# Designing a minibinder against a Streptomyces HD domain-containing protein

A single tyrosine is the only aromatic residue at this site on an HD domain-containing protein from Streptomyces. To one side of it lies a cluster of acidic side chains, and to the other a nonpolar patch of alanine, leucine and proline. Here a helical minibinder of 69 residues is altered round by round against that surface, with each variant built from the running best and compared with it. All structures and outcomes are computed predictions, untested by experiment.

Target sequence: MELRSAEELMDLLYACPPDARAHALRTAALLRRRHPADKELQVAGLVHGIGRLLRPGGVDGAADPAADAVRALLGERVSRLLRQHAAPADGRLSEEDALSLRQAAEEARAAGFDAGVLEDWRTVLELVAAGNYRLRTVD

Starting binder: MDEKLRAIRLALLKIFRREGRADRARRVRLFEIIDRGDFPAFLEALEEFLSENPPDFDEDIEAIRRAIQ

Predicted structure:
Amino acid sequence: MELRSAEELMDLLYACPPDARAHALRTAALLRRRHPADKELQVAGLVHGIGRLLRPGGVDGAADPAADAVRALLGERVSRLLRQHAAPADGRLSEEDALSLRQAAEEARAAGFDAGVLEDWRTVLELVAAGNYRLRTVD
Amino acid sequence: MDEKLRAIRLALLKIFRREGRADRARRVRLFEIIDRGDFPAFLEALEEFLSENPPDFDEDIEAIRRAIQ
């Protein structure tokens, strides 16, 4: 399912079970604290778990459903981050941002803090999507 | 995730993509009812949602009916 708008992405995130949605919010919040200027990384944290809803067994055993779903809307970097954070632990260490995403997601799994509500992220999602749209149309 | 609930959630997303007019609060309410597991309330809410834009045939609505059976 290829996402067409930030509104569709919000619907997809609301479609996730409450515990998965809370985990996504915590992951994004951790990345915002650690990397406040990197909105693409924060959004990657917010959406990293949507693949379980889209393809429950993973057709190819990777996070490709999430990466494929967001590529057109959120751009190649967010898509790449989603694929790489699911790679085996002995994967490349040159992708520090993907490691940051993976570490935040694992820490968020054990966390119990209240990371707020999904609607607080709408503007950030729209900004990342708008930035990606401009890049695609400038060529 | 319960495979029936996953199928219902995915079918709802496909319906929302085609409809495009319902506000977010109404769409979120359908997911919230599913999260509670209140299937009688969900079917009532879905029927009300669809009555504003009744489809001729909809594979996603049929998938929801099968999943709830």

## Round 1: M1L, R6L, F16E and R17S

Binder M1 rests on target P17 and L53, while R6 hydrogen-bonds to the backbone of L53. Binder F16 grazes target D11, and R17 pairs with target E8 and bonds to the E2 backbone. What happens when all four are replaced?

The calculation strongly disfavors the variant and finds no reliable placement for it. Losing the arginines' polar bonds is a plausible cause, though no change is tested alone.

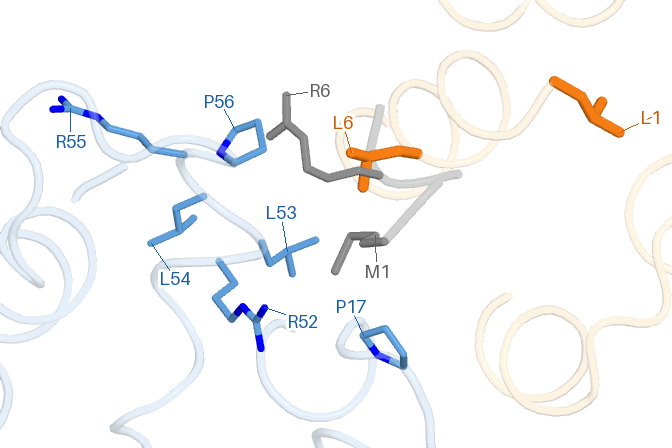
R6L and M1L overlaid on the earlier pose near target P17, L53 and P56, with old side chains gray, new ones orange and target residues blue. Dashes in these pictures mark polar contacts in a single prediction; a bond that most other predictions lack is treated as absent in the text.

## Round 2: R24N

R24, on the binder's second helix, forms salt bridges with target E7, D11 and E119. Can asparagine take its place?

This variant is expected to be a much weaker binder, and it has no dependable pose. Short, neutral asparagine probably can neither span the acidic cluster nor balance its charge.

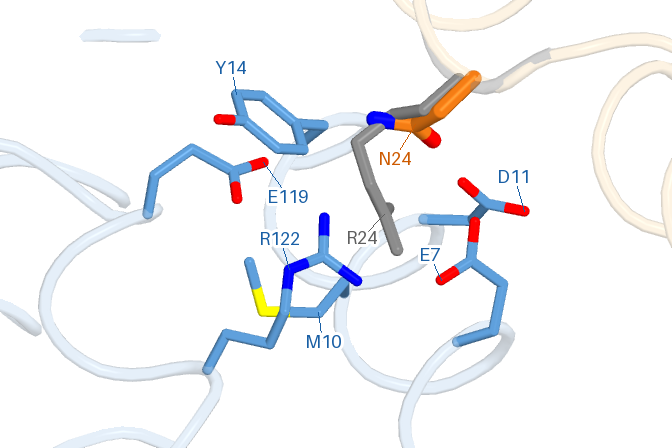
R24N overlaid on the earlier pose, among target E7, D11, E119 and R122.

## Round 3: V28I

Binder V28, also on the second helix, leans on the target's tyrosine, Y14. Does isoleucine's extra carbon matter?

Predicted binding stays about the same, so valine remains. I28 meets the same ring, and the added bulk apparently finds nothing new to touch.

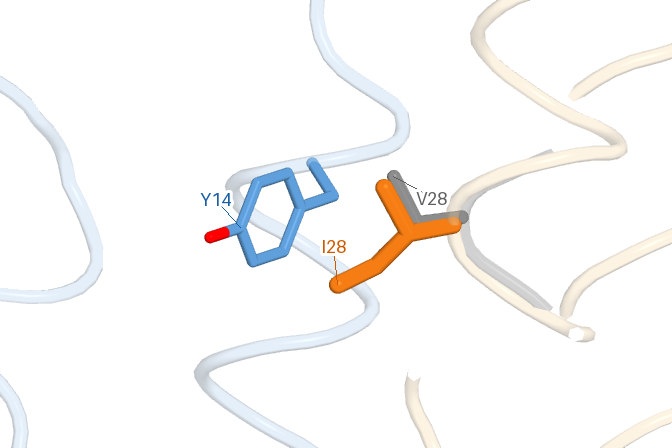
V28I beside target Y14.

## Round 4: L10Q, F16W and R27G

On the binder, L10 lies against target L53, F16 brushes target D11, and R27 forms salt bridges with target E7 and D11. How do glutamine, tryptophan and glycine fare here?

They are heavily disfavored by the calculation, which cannot place the binder with confidence. Glycine gives up the salt bridges and tends to loosen helices, making it a likely contributor, but the other changes may matter too.

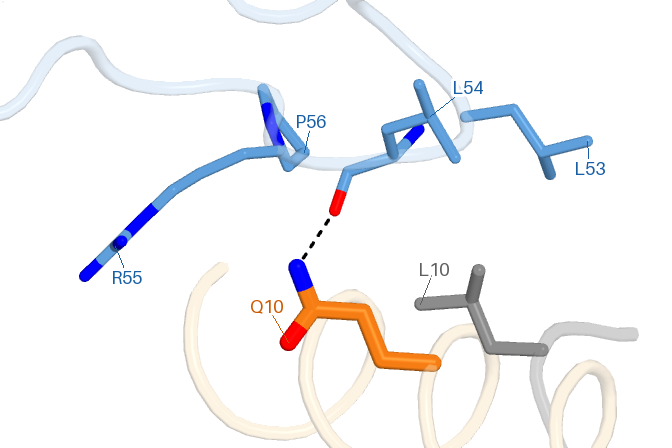
L10Q near target L53, L54 and P56.

## Round 5: F31L

The ring of binder F31, on the second helix, covers target Y14 and A15. What does leucine do there?

The result is expected to be a weaker binder. L31 reaches the same partners, so the difference may lie in how fully a broad, flat ring covers them.

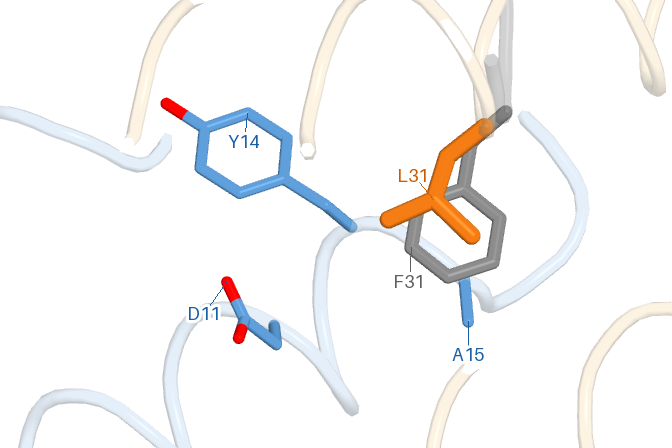
F31L with target D11, Y14 and A15.

## Round 6: E3L, L10A and R17Q

Along the binder's first helix, E3 skims target P56, L10 touches target L53, and R17 holds target E8 and the E2 backbone. What comes of changing them together?

Much weaker binding is predicted, with no trustworthy pose. Glutamine cannot form a salt bridge and alanine offers little nonpolar surface, and either could be responsible.

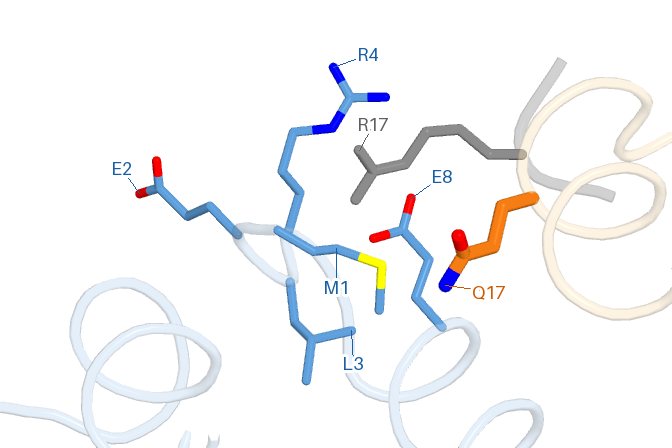
R17Q near target E2, R4 and E8.

## Round 7: E3R, R9H and F31W

Binder E3 only just reaches target P56. Binder R9 hydrogen-bonds to the backbone of target A15 and lies on P17 and L53, while binder F31 meets target Y14 and A15. How does the site take a reversed charge and two different rings?

The calculation disfavors this set by a wide margin and settles on no clear pose. Histidine may be too short for the backbone bond, or tryptophan too bulky for its spot.

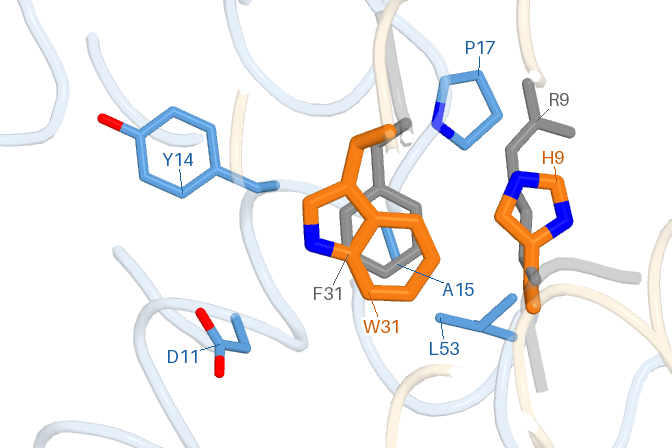
R9H and F31W with target Y14, A15, P17 and L53.

## Round 8: R9K

This time binder R9, with its bond to target A15 and its contacts with P17 and L53, changes alone. How does lysine compare?

The variant is expected to be a stronger binder and becomes the running best. K9 keeps the backbone bond and touches target A15 and L53, though no longer P17. Elsewhere, binder R24 gains target Y14, while binder L10, L13 and R17 each shed some packing. The slimmer side chain may let the helices settle differently, but the contacts do not clearly explain the gain.

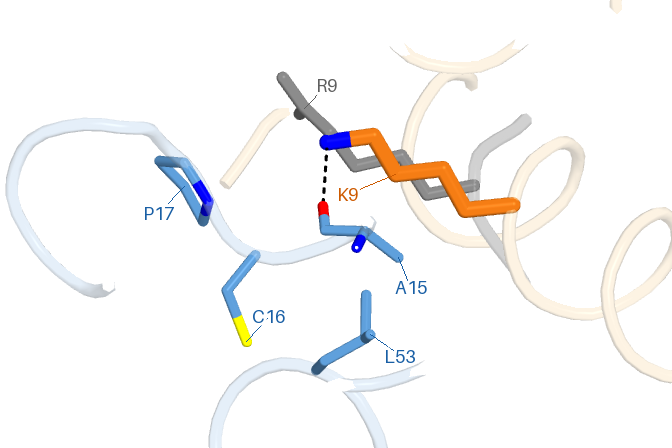
R9K beside target A15, P17 and L53.

## Round 9: F16L, V28A and D35S

Binder V28 sits against target Y14, while binder F16 and D35 make glancing contact with target D11 and P18, respectively. What if all three shrink?

A far weaker binder is expected. The modelled pose changes, putting binder L16 on target A15, A28 on target P56 and S35 just within reach of target L54. The smaller side chains may no longer hold the original alignment.

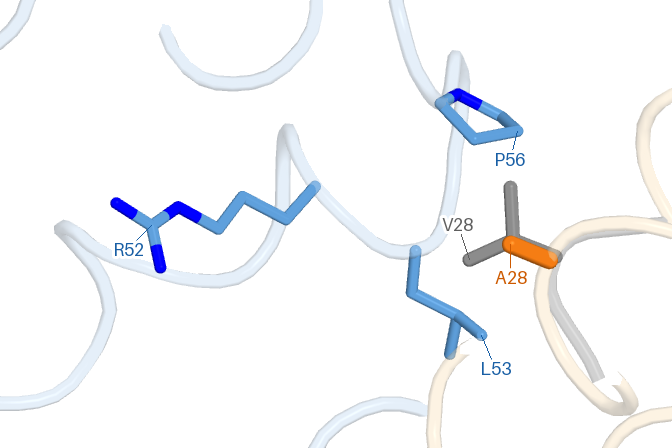
V28A near target R52, L53 and P56, with the earlier binder overlaid on the variant's pose.

## Round 10: L5K, K14E, R27K and I33L

Of these binder residues, only R27 steadily touches the target, pairing with its E7 and D11. What follows from a swap that keeps this charge, plus three changes away from the interface?

The calculation favors the combination, and all four changes join the running best. K27 keeps the salt bridge to target D11 but releases E7, and binder E3 loses a bond to the target's G57 backbone. The other new residues stay off the target. Contacts do not account for the gain, which might come from within the binder's own fold.

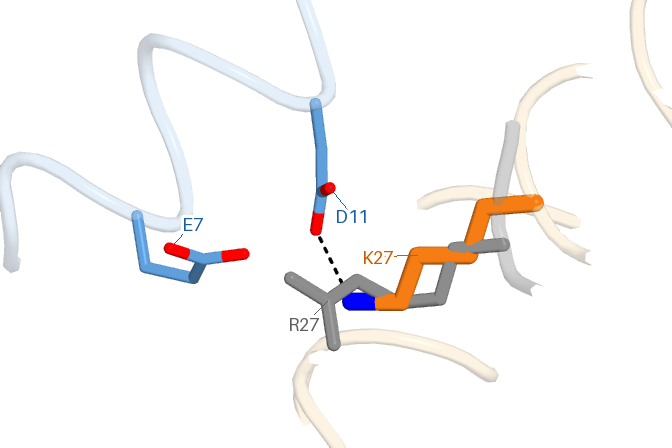
R27K with target E7 and D11.

## Round 11: E3Y, F16H and R17K

Binder E3 grazes target P56, F16 now rests on target D11, and R17 engages target E2, R4 and E8. How do tyrosine, histidine and lysine serve?

Together they are strongly disfavored by the calculation. Y3 has no lasting contact, H16 hardly reaches target D11, and K17 touches target E8 without the salt bridge or the E2 backbone bond. These losses may add up along the first helix.

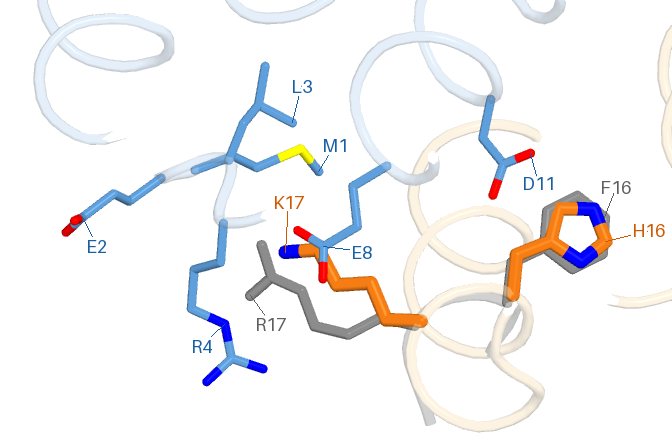
R17K and F16H near target E2, R4, E8 and D11.

## Round 12: E3F, L13M and F16R

Binder L13 nestles against target D11 and L12, with binder F16 also on D11 and E3 at the edge of target P56. What is the effect of replacing this trio?

Binding is predicted to be much weaker, and no convincing pose emerges. Disturbed packing around target D11 is one possible reason, even though arginine's charge would seem to suit it.

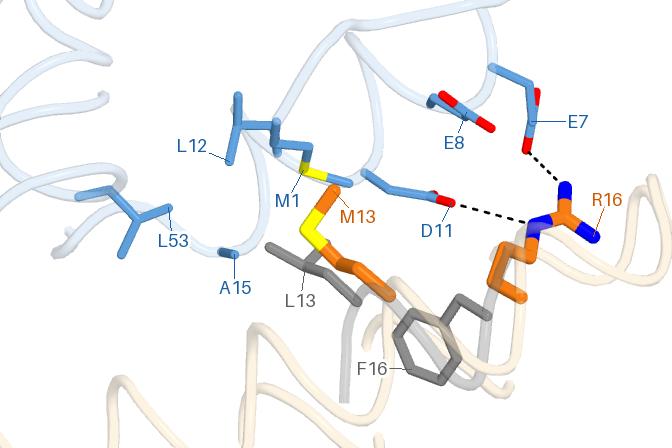
L13M and F16R among target E8, D11, L12 and A15.

## Round 13: R6D, L10F, L13F and R24M

Binder R6 bonds to the target's L53 backbone, L10 brushes target L53 and L54, L13 meets target D11 and L12, and R24 bridges the acidic cluster. Can nonpolar bulk stand in for the arginines' bonds?

This design is expected to be a weaker binder. F10 spreads onto target M1, L54 and P56, and F13 adds target M1 and E8. However, D6 loses the backbone bond and M24 keeps only target Y14. The extra packing seems not to repay the lost polar contacts.

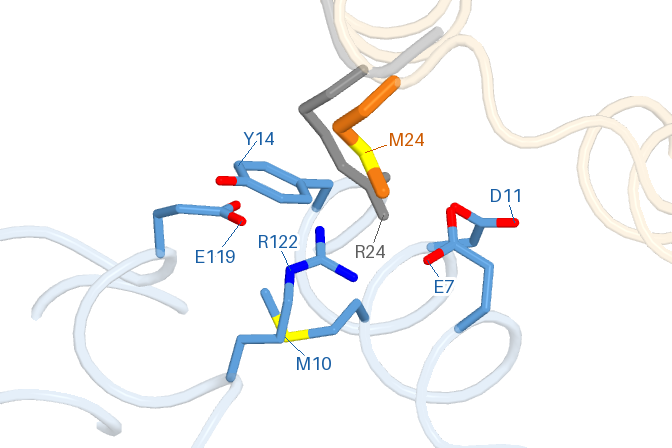
R24M with target E7, D11, Y14 and E119.

## Round 14: M1S, I8L, R17K and V28N

Binder M1 lies on target P17 and L53, and binder I8 has no steady partner. Binder R17 holds target E2 and E8, and V28 touches target Y14. Where do these four changes lead?

The calculation has no real preference, so none is kept. S1 leaves the target, K17 retains the E2 backbone bond without the E8 salt bridge, and N28 stays on Y14. New packing by binder L10, L13 and F31 may offset the losses. Lysine at position 17 is thus tolerated in this company, suggesting that it does not explain round 11 alone.

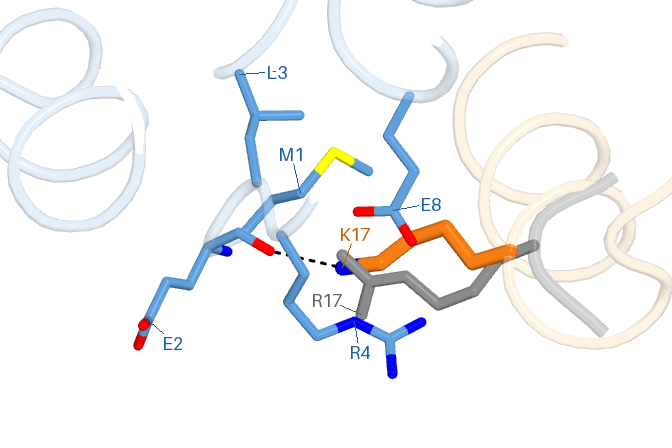
R17K beside target E2, R4 and E8.

## Round 15: E3F

Binder E3, at the start of the first helix, makes only faint contact with target P56. Does an aromatic ring suit that proline?

The change is disfavored by the calculation. F3 does settle on P56, but binder R6 loses its bond to the target's L53 backbone, which is probably worth more than the new contact.

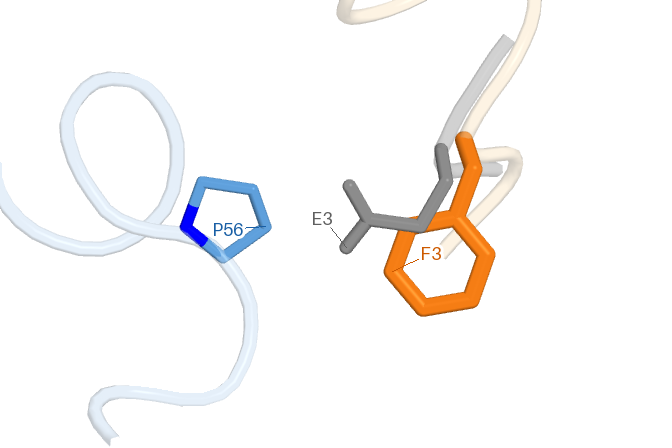
E3F next to target P56.

## Round 16: R21K, V28N and E62A

Binder V28 contacts target Y14, whereas binder R21, in a loop, and E62, on the fourth helix, have no regular contact with the target. How does this mix fare?

It is expected to yield a stronger binder, and all three changes carry forward. N28 remains on target Y14, and binder F31 gains target D11. That contact also accompanies V28N in round 14, where the prediction is unchanged, so the gain cannot be assigned to asparagine alone.

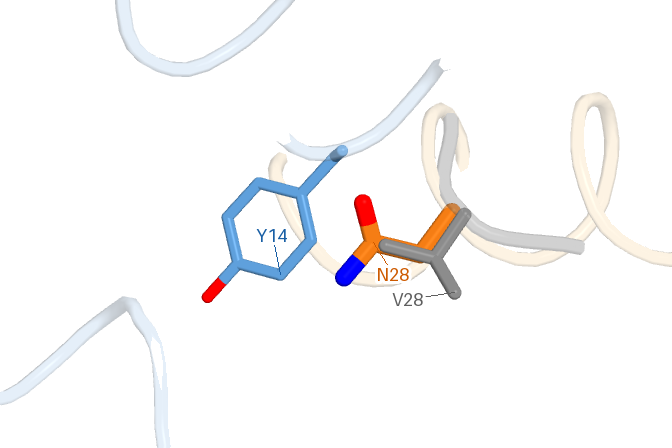
V28N beside target Y14.

## Round 17: R24K

Binder R24 now forms salt bridges with target E7 and D11 and lies along M10 and Y14. Is lysine interchangeable with it?

A weaker binder is expected. K24 still touches target Y14 but pairs with E119 in place of E7 and D11, while binder K27 picks up target E7. Arginine's broad, forked tip probably spans these acids better than lysine's single amine.

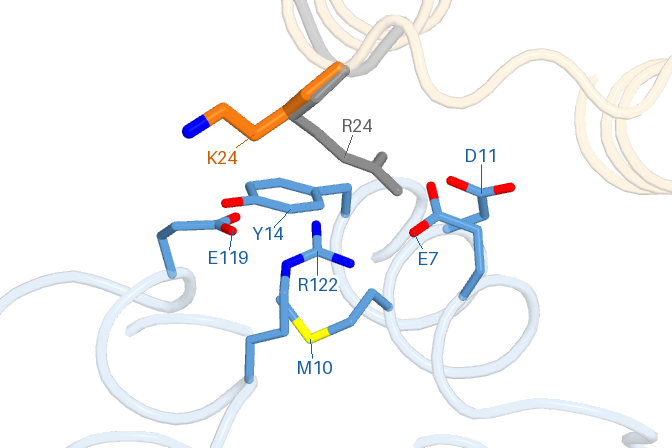
R24K among target E7, D11, Y14 and E119.

## The final design

The best design comes from round 16 and carries L5K, R9K, K14E, R21K, R27K, V28N, I33L and E62A. It is expected to be a much stronger binder than the start, and its interface is predicted with confidence.

Final binder: MDEKKRAIKLALLEIFRREGKADRARKNRLFELIDRGDFPAFLEALEEFLSENPPDFDEDIAAIRRAIQ

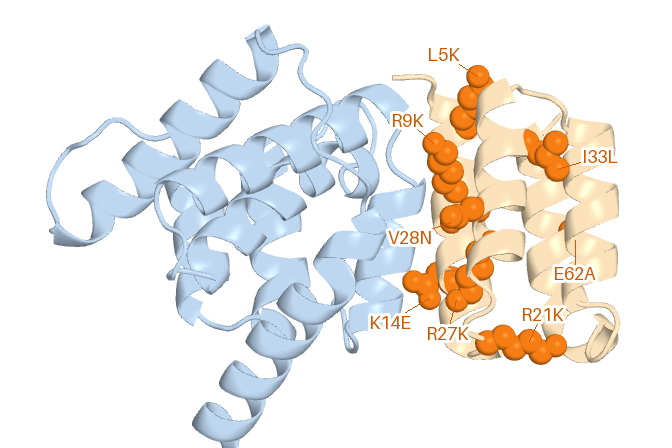
The final complex, with the target pale blue, the binder pale orange and side chains that differ from the start as orange spheres.

## What this target wants from a binder

The predictions favor positive charge facing target E7 and D11. The clearest preference is for arginine at binder position 24, where both asparagine and lysine are disfavored as single changes. Lysine serves at position 27.

Around target Y14 and A15, they favor phenylalanine over leucine at binder position 31. Position 28 is more permissive, with valine, isoleucine and asparagine all reaching the tyrosine.

On the binder's first helix, the favored designs use long, basic side chains to bond to the target's backbone: R6 to target L53 and R55, K9 (preferred over arginine) to target A15, and R17 to target E2, alongside a salt bridge to E8. Binder L13 and F16 add packing around target D11. Apart from position 9, these residues are only ever changed in groups, so their individual importance is less certain.

The predictions argue against trading these polar bonds for nonpolar bulk, placing phenylalanine at binder position 3, or shrinking several interface side chains at once.